Target, a bacterial ABM domain-containing protein: MTVFTKTPDQTFFDKHPYAQTPEPPYYAVIFSNQNSGLDPDDYGVTATAMEELAATQDGYLGIESTRNSEGYAITVSYWRDLDAIKNWKQNVDHTVARNKGRDTWYQSYYLRVAKVEKAYCFEQD

Starting minibinder: MSEKMRKLTLKVAEEIKKDAEKSKNEQYKRMVIQIASKIQELANKGASQSQLMPLFDLLMIIILQ

The two are predicted to dock like this:
């Protein structure tokens, strides 16, 4: 049995909008959501600012997002580990921030956390 | 985006930044404040809701952890 694994190089990443994640393992936070707004905005190229953030965020490995014309999206962010972003358990209540963002920008969402243990790529000639 | 949604976005982002200042986790605080500040910057420059949604998503991913 022949097993094929391919490691993307910079040429591959330069041609595609994929997050430039390292070799596994790492973590993915999968955020499925329906936005609250129905304004007929252009949902096209919207992620330019995200590249600027990648250079400055501890443990952040990138993000991929697509949103259809009805405002339903799947957004996946990638992380070296989750400890850098975990809200440290303290007496401080962060419920207000969660509710404000939730109520302002979303109709619904479903968040899942996964460990990425294997990755490979393919490209047509 | 509508002027109403823009003003609300600016206000909510400011409230999220103030809440993040309460955290003892310095990495969490820095990440949340940086993302929320970027949202405010782009909203003030006229960004559409679709342009801001990936930043909203990232911010909520962090806050929900």
């Amino acid at each position: 049995m022949t097993v094929f694994t391919k490691t993307p190089d910079q040429t591959f990443f330069d041609k595609h909008p994929y997050a430039q994640t390292p070799e596994p393992p790492y973590y993915a936070v999968i955020f499925s959501n329906q936005n609250s707004g129905l304004d007929p905005d252009d949902y096209g190229v919207t992620a330019t600012a995200m590249e600027e953030l990648a250079a400055t965020q501890d443990g952040y490995l990138g993000i991929e997002s697509t949103r259809n014309s009805e405002g339903y999206a799947i957004t996946v962010s990638y992380w070296r580990d989750l400890d850098a972003i975990k809200n440290w358990k303290q007496n401080v209540d962060h419920t207000v921030a969660r509710n404000k963002g939730r109520d302002t920008w979303y109709q619904s969402y479903y968040l899942r956390v996964a460990k990425v243990e294997k990755a490979y790529c393919f490209e047509q000639d | 985006m509508s002027e109403k949604m823009r003003k609300l976005t600016l206000k909510v982002a400011e409230e999220i930044k103030k809440d993040a200042e309460k955290s003892k986790n310095e990495q969490y605080k820095r990440m949340v404040i940086q993302i929320a500040s970027k949202i405010q910057e782009l909203a003030n420059k006229g960004a559409s809701q679709s342009q801001l949604m990936p930043l909203f998503d990232l911010l909520m991913i962090i806050i929900l952890q």

The structures and binding effects described here are inferred by computation, not observed in experiments.

Q: With the starting design as the reference, what does N25F/R30N do?

A: The modelled interaction stays about the same. In a binder loop, Asn25 hydrogen-bonds to the backbone of target Lys86, whereas Phe25 lies against target Asn87 and Gln90, perhaps an even trade. Binder position 30, in helix 2, has little contact with the target either way. Neither mutation is kept.

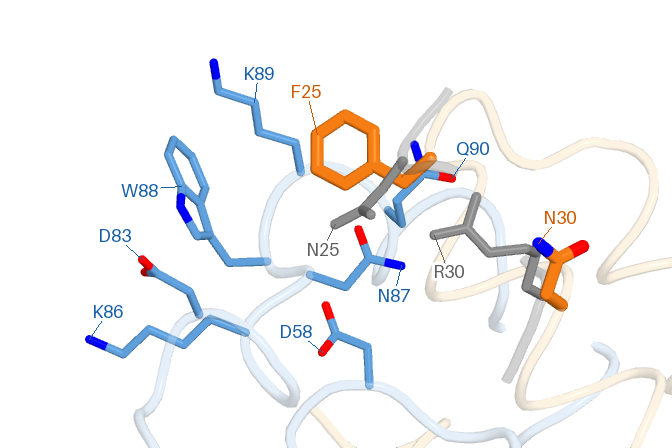
N25F/R30N near target Lys86, Asn87 and Gln90, with old side chains gray, new ones orange and target residues blue. Throughout, dashed lines are the polar contacts of just the one model drawn; the text follows the consensus of the predictions, so the two can differ.

Q: How does V12T/M53R compare?

A: Predicted binding is essentially unchanged, so the reference stands. In binder helix 1, Thr12 keeps valine's packing and adds a hydrogen bond to target Thr104. In helix 3, Arg53 hydrogen-bonds to target Asn33 and the Gly71 backbone, but brings a positive charge near target Arg67, which loses its salt bridge to binder Asp57. The gains and costs may cancel.

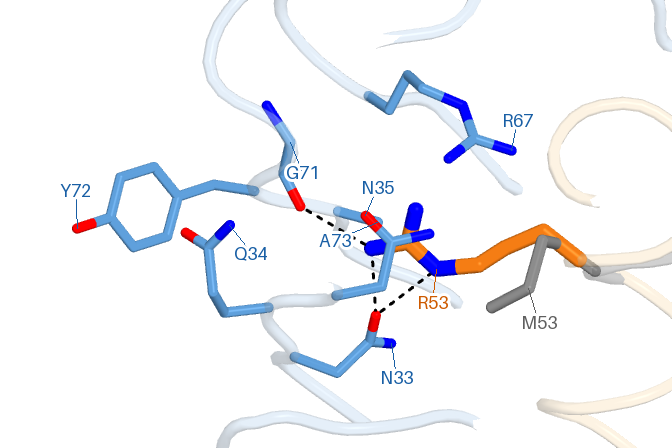
M53R with target Asn33, Asn35, Arg67 and Gly71.

Q: What happens with S50K/L64F?

A: The modelled interaction gets weaker, and the mutant is dropped. Both sites are in binder helix 3. Lys50 meets target Tyr43 as serine does. Phe64 retains target Arg98 and Tyr109 but loses Leu111, and binder Asp19 loses its hydrogen bond to target His94. A rigid ring may fit here less well than leucine, though the mutations are not separated.

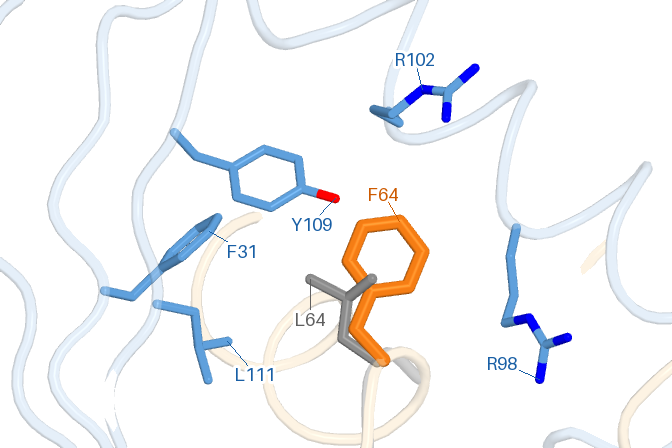
L64F with target Arg98, Tyr109 and Leu111.

Q: What about D19E/Q65L?

A: It makes little predicted difference and is not kept. The longer Glu19 in binder helix 1 trades the hydrogen bond to target His94 for bonds to the backbone of Thr95, Val96 and Ala97, while approaching the like-charged target Asp93. At the binder's tail, Leu65 keeps target Ile85, adds Val29 and bonds through its backbone to Lys89. The added contacts bring no evident net benefit.

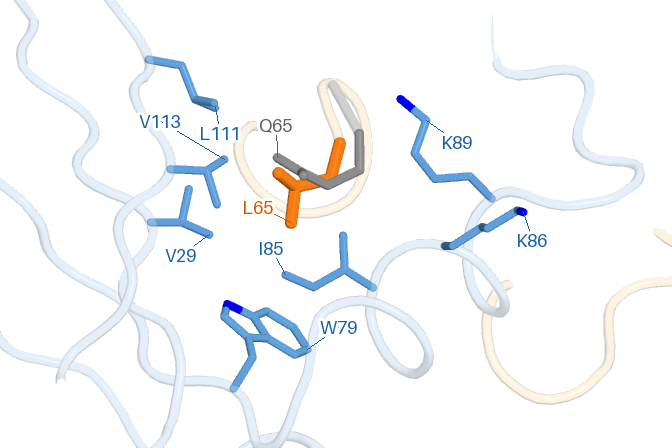
Q65L with target Val29, Ile85 and Lys89.

Q: And D19E alone?

A: Modelled binding again matches the reference, which stays. Binder Glu19 reaches the same stretch of target backbone in place of the His94 hydrogen bond, so the two acids seem interchangeable. Comparison with the previous mutant suggests that Q65L also does little in this background.

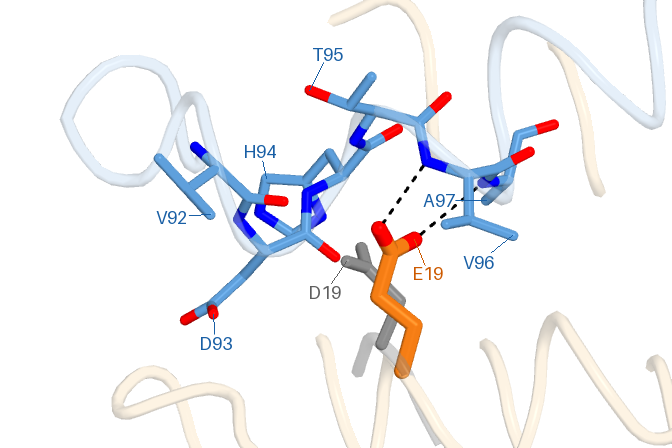
D19E beside target residues Val92 through Ala97.

Q: How does L8I/Q65K fare?

A: This pair is expected to hurt and is set aside. In binder helix 1, Ile8 only grazes target Thr104, against which leucine packs. Binder Lys65 lies among target Ile85, Trp88 and Val113. Looser helix packing or a charge in nonpolar surroundings could each be responsible.

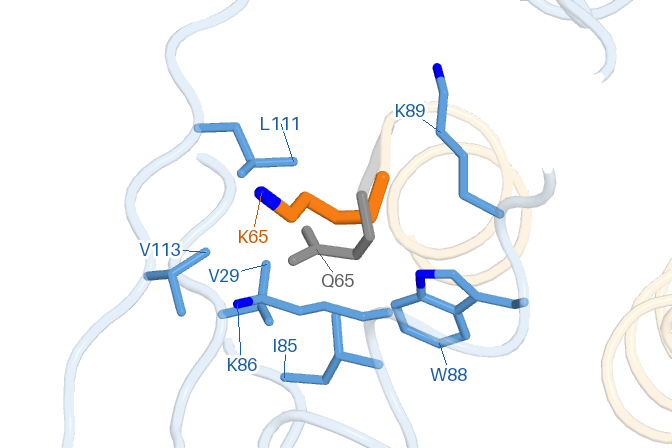
Q65K with target Ile85, Trp88 and Val113.

Q: What is the effect of M60Q/I61Y?

A: Predicted binding weakens, so neither mutation stays. In binder helix 3, Met60 lies against target Phe31, Arg98, Gly101, Arg102 and Tyr106. Gln60 bonds to the backbone of those arginines, but burying its polar amide may be costly. The larger binder Tyr61 gives up target Phe31 and reaches Trp79 and Leu111, while binder Leu64 loses Leu111, possibly through crowding.

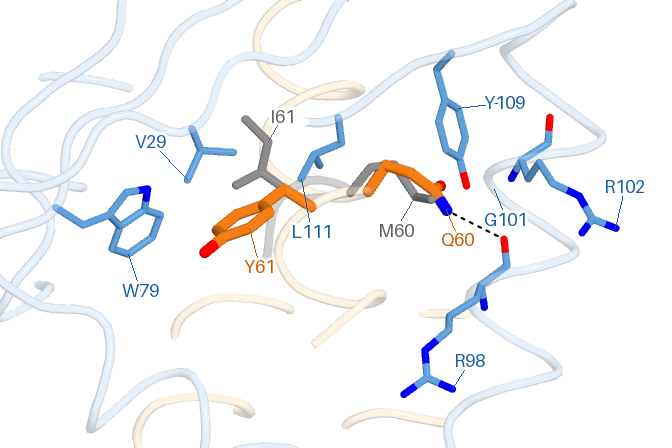
M60Q/I61Y with target Val29, Trp79, Arg98, Arg102 and Leu111.

Q: What follows from Y28D/L64V?

A: The modelled interaction gets far weaker, and the reference stands. Tyr28 in binder helix 2 covers target Asn87 and His94, while Asp28 meets only Trp88. The shorter binder Val64 loses target Tyr109 and Leu111 and scarcely reaches Arg98. Binder Val12 and Ile16 also leave target Trp105, suggesting that shrinking these side chains together disturbs the wider fit.

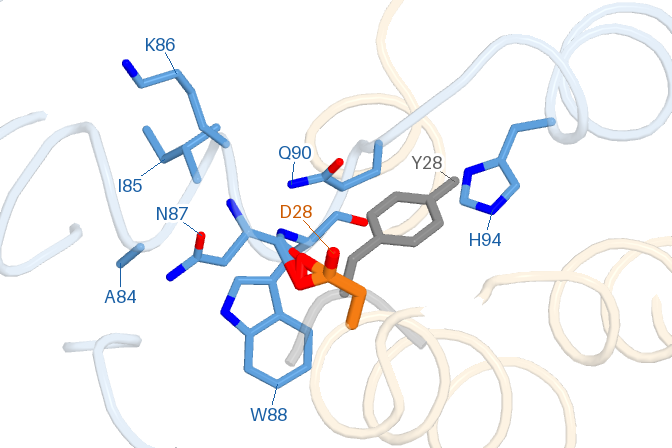
Y28D with target Asn87, Trp88 and His94.

Q: What does M5R/I63M do?

A: The modelled interaction gets stronger, and this mutant becomes the reference. In binder helix 1, Met5 hardly reaches target Thr104, but Arg5 hydrogen-bonds to its backbone. In helix 3, Ile63 rests on target Arg98, and the longer, flexible Met63 extends to His94 and Ala97 as well. Either mutation, or both, may supply the gain.

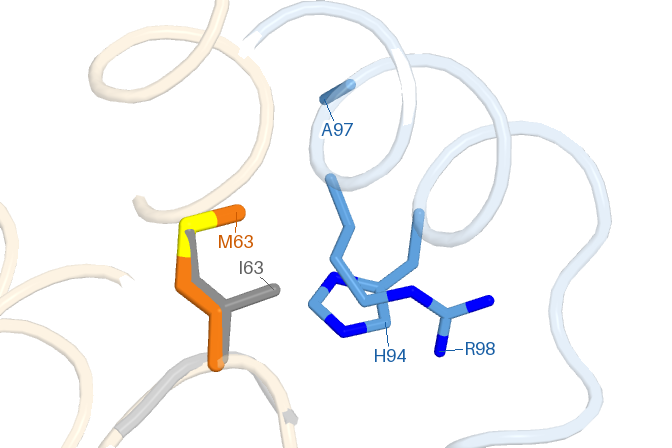
I63M with target His94, Ala97 and Arg98.

Q: How does D57W/I61L compare with this reference?

A: It is expected to hurt badly and is discarded. The mutant cannot be placed reliably on the target, so its contacts are unknown. In the reference, Asp57 of binder helix 3 hydrogen-bonds to target Asn33, Thr75 and Tyr106 and pairs with Arg67, while binder Ile61 meets target Val29 and Phe31. A bulky, uncharged tryptophan probably cannot serve that polar site, although I61L may contribute.

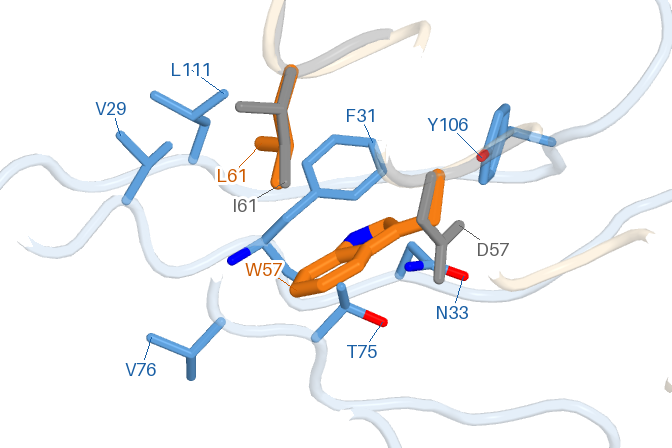
D57W/I61L overlaid on the reference's pose, with target Val29, Phe31, Asn33, Thr75 and Tyr106.

Q: What about Q27R/D57S?

A: Modelled binding is weaker, and the pair is dropped. Binder Ser57 still hydrogen-bonds to target Tyr106, but lacks aspartate's bonds to Asn33 and Thr75 and its salt bridge to Arg67. In binder helix 2, Arg27 exchanges a bond to the target Asp58 backbone for contact with Ala84. The result fits a need for aspartate's charge and reach at 57, without isolating it.

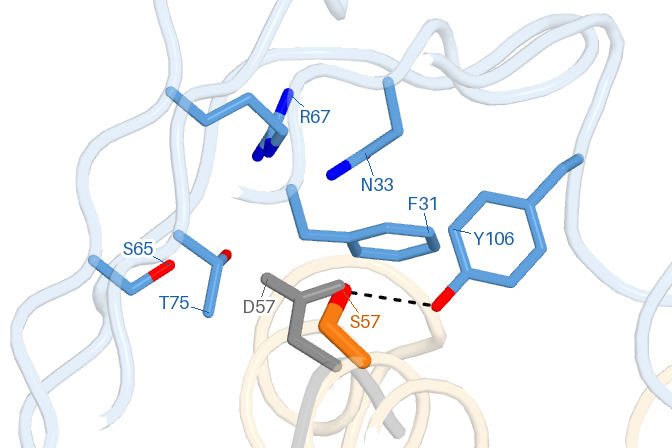
D57S with target Asn33, Arg67, Thr75 and Tyr106.

Q: What happens with M31R?

A: The modelled interaction weakens, so methionine stays. Met31 in binder helix 2 nestles against target Gln57, Tyr60 and Trp79. Arg31 instead forms a salt bridge with target Asp58 and hydrogen bonds to Thr56 and the Leu53 backbone, while binder Asn25 and Gln34 lose existing bonds. The new polar contacts apparently fail to repay the lost packing against aromatic rings and the disturbance nearby.

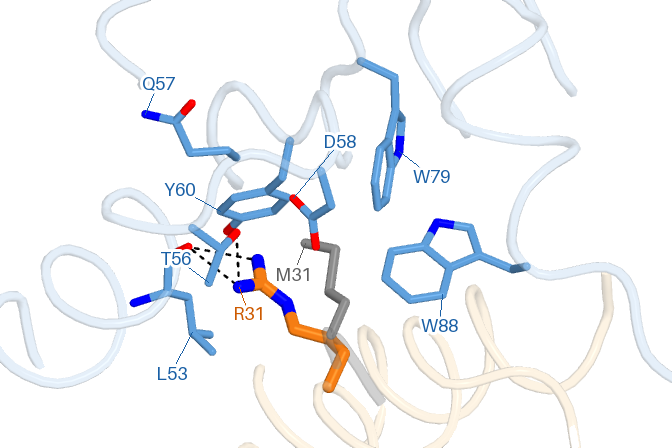
M31R with target Thr56, Asp58, Tyr60 and Trp79.

Q: What is the effect of Q34N?

A: Predicted binding hardly moves, and the reference is retained. Gln34 in binder helix 2 touches target Ala54 and hydrogen-bonds to Gln57, which the shorter asparagine merely brushes. That bond seems to contribute little.

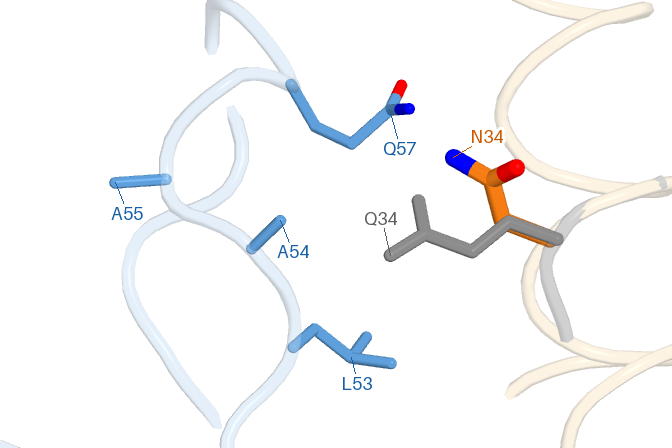
Q34N with target Ala54 and Gln57.

Q: How does V12Q/R30N fare?

A: These mutations are expected to hurt and are not kept. Binder Gln12 hydrogen-bonds to target Thr104 but loses Lys100, and its helix 1 neighbours Leu8, Glu15 and Asp19 all lose contacts. Binder position 30 remains marginal. Since the threonine mutant is tolerated, compact size may matter more than polarity at 12.

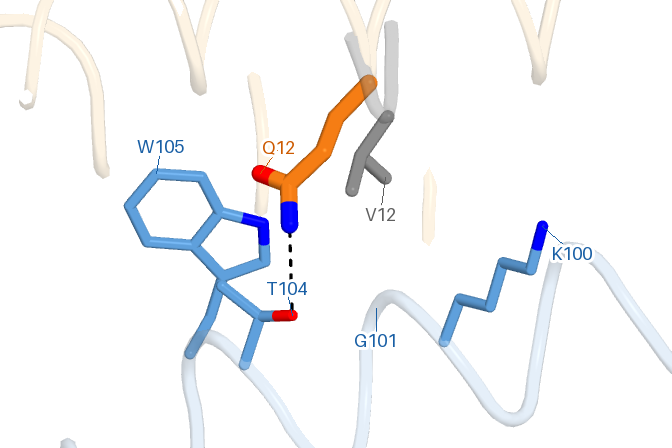
V12Q with target Lys100, Thr104 and Trp105.

Q: What follows from F56M/Q65L?

A: The pair is expected to help and becomes the reference. In binder helix 3, Met56 preserves phenylalanine's contact with target Trp105 and its backbone hydrogen bond to Tyr106. Binder Leu65 adds nonpolar contact with target Val29 alongside Ile85. Q65L appears neutral in the earlier background, which hints at a role for Met56, but F56M is not tested alone and its contacts do not explain a gain.

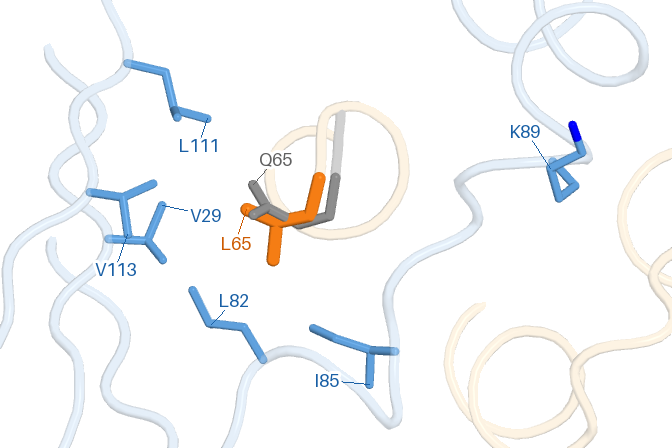
Q65L with target Val29, Ile85 and Val113.

Q: What does M56I do?

A: The modelled interaction gets stronger, and Ile56 joins the reference. This binder residue now packs against target Tyr106 as well as Trp105, though without the backbone hydrogen bond. Elsewhere, binder Leu64 gains target Phe31 and binder Leu59 loses Trp105, among other shifts. The gain belongs to this single mutation, perhaps because a compact, branched side chain fits the aromatic pair more snugly.

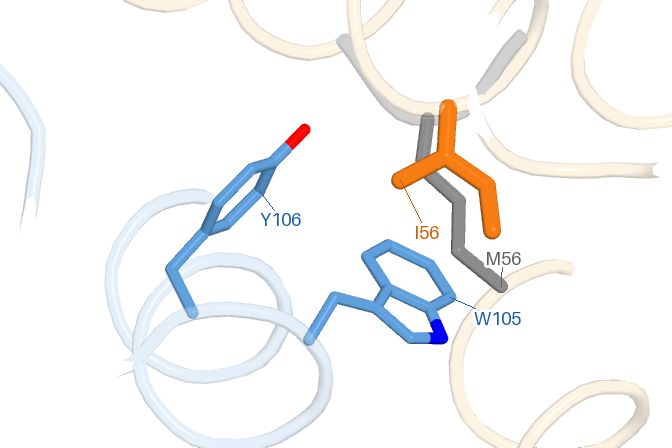
M56I with target Trp105 and Tyr106.

Q: How does Q34K/L65W compare?

A: Predicted binding is weaker, and the reference holds. Binder Lys34 rests on target Leu53 rather than bonding to Gln57, which also loses contact with binder Met31. Binder Trp65 spreads over target Leu82, Ile85, Lys86 and Val113 but leaves Val29. Given the neutral Q34N result, the new charge or the bulky ring seems a likelier cause than the lost bond.

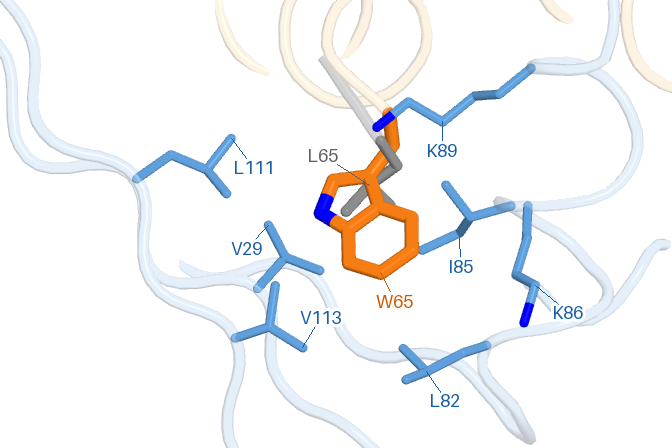
L65W with target Val29, Leu82, Ile85, Lys86 and Val113.

Q: What about E15R/M63W?

A: The modelled interaction gets much weaker, so both are discarded. Glu15 in binder helix 1 forms a salt bridge with target Lys100, whereas Arg15 sets like charges together. Binder Trp63 meets target Ala97 and Arg98 as methionine does, but binder Met60 and Leu64 lose target Gly101 and Arg98, respectively. Repulsion and crowding may both contribute.

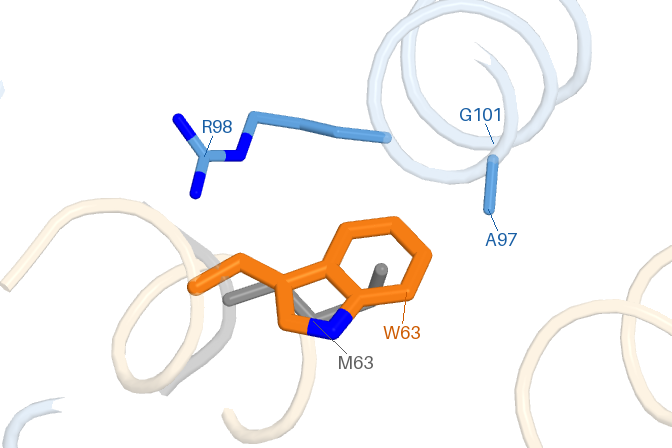
M63W with target Ala97, Arg98 and Gly101.

Q: What happens with I56W/L64A?

A: It is expected to hurt and is not adopted. Binder Ala64 loses most of leucine's contact with target Phe31, Arg98, Tyr109 and Leu111. Binder Trp56 keeps target Trp105 but trades packing against Tyr106 for a backbone hydrogen bond. Helix 1 contacts also shift, with binder Val12 and Ile16 leaving Trp105. A gap at 64 and excess bulk at 56 are both plausible causes.

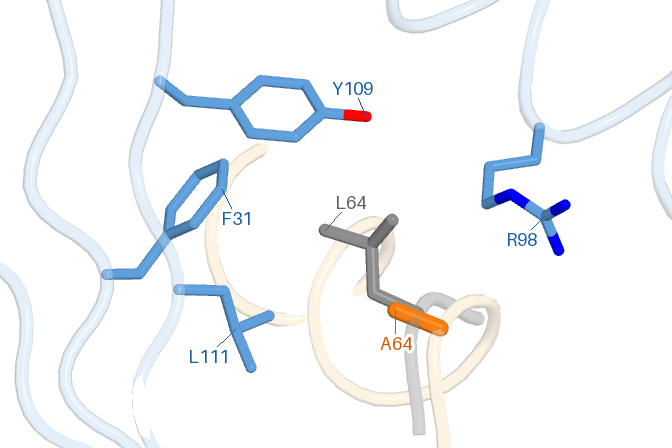
L64A with target Phe31, Arg98, Tyr109 and Leu111.

Q: Which design comes out best overall?

A: The one carrying M5R/F56I/I63M/Q65L, whose modelled interaction is far stronger than the starting design's and whose interface is predicted with confidence.

Its sequence: MSEKRRKLTLKVAEEIKKDAEKSKNEQYKRMVIQIASKIQELANKGASQSQLMPLIDLLMIIMLL

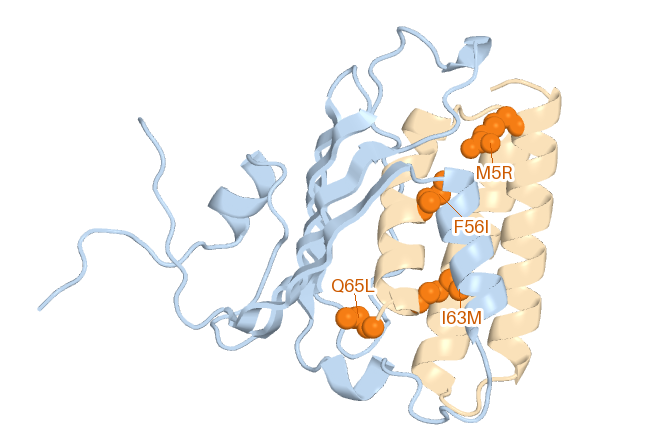
The final complex, with the target pale blue, the binder pale orange and side chains that differ from the start as orange spheres.

Q: What does this target want from a binder?

A: The predictions favor a largely nonpolar helix 3 built around binder Asp57, which engages target Asn33, Arg67, Thr75 and Tyr106. Around it they favor medium-sized hydrophobic side chains: Ile56 against target Trp105 and Tyr106, Met60 and Ile61 against target Phe31, Met63 against target Ala97 and Arg98, and Leu64 against target Tyr109 and Leu111. Leucine also suits the binder's tail.

On the binder's other helices, they favor Met31 against target Tyr60 and Trp79, Tyr28 against target Asn87, a compact residue at 12, Glu15 opposite target Lys100, and Arg5 reaching the target Thr104 backbone. The preferences for Ile56 and Met31 rest on single mutations, while the others are inferred from pairs.

Predicted binding suffers in mutants that replace binder Asp57, put tryptophan at 56, 63 or 65, shrink or enlarge Leu64, or bring positive charge to 15, 31 or 65. Extra hydrogen bonds seldom appear to pay when they displace well-fitted nonpolar packing.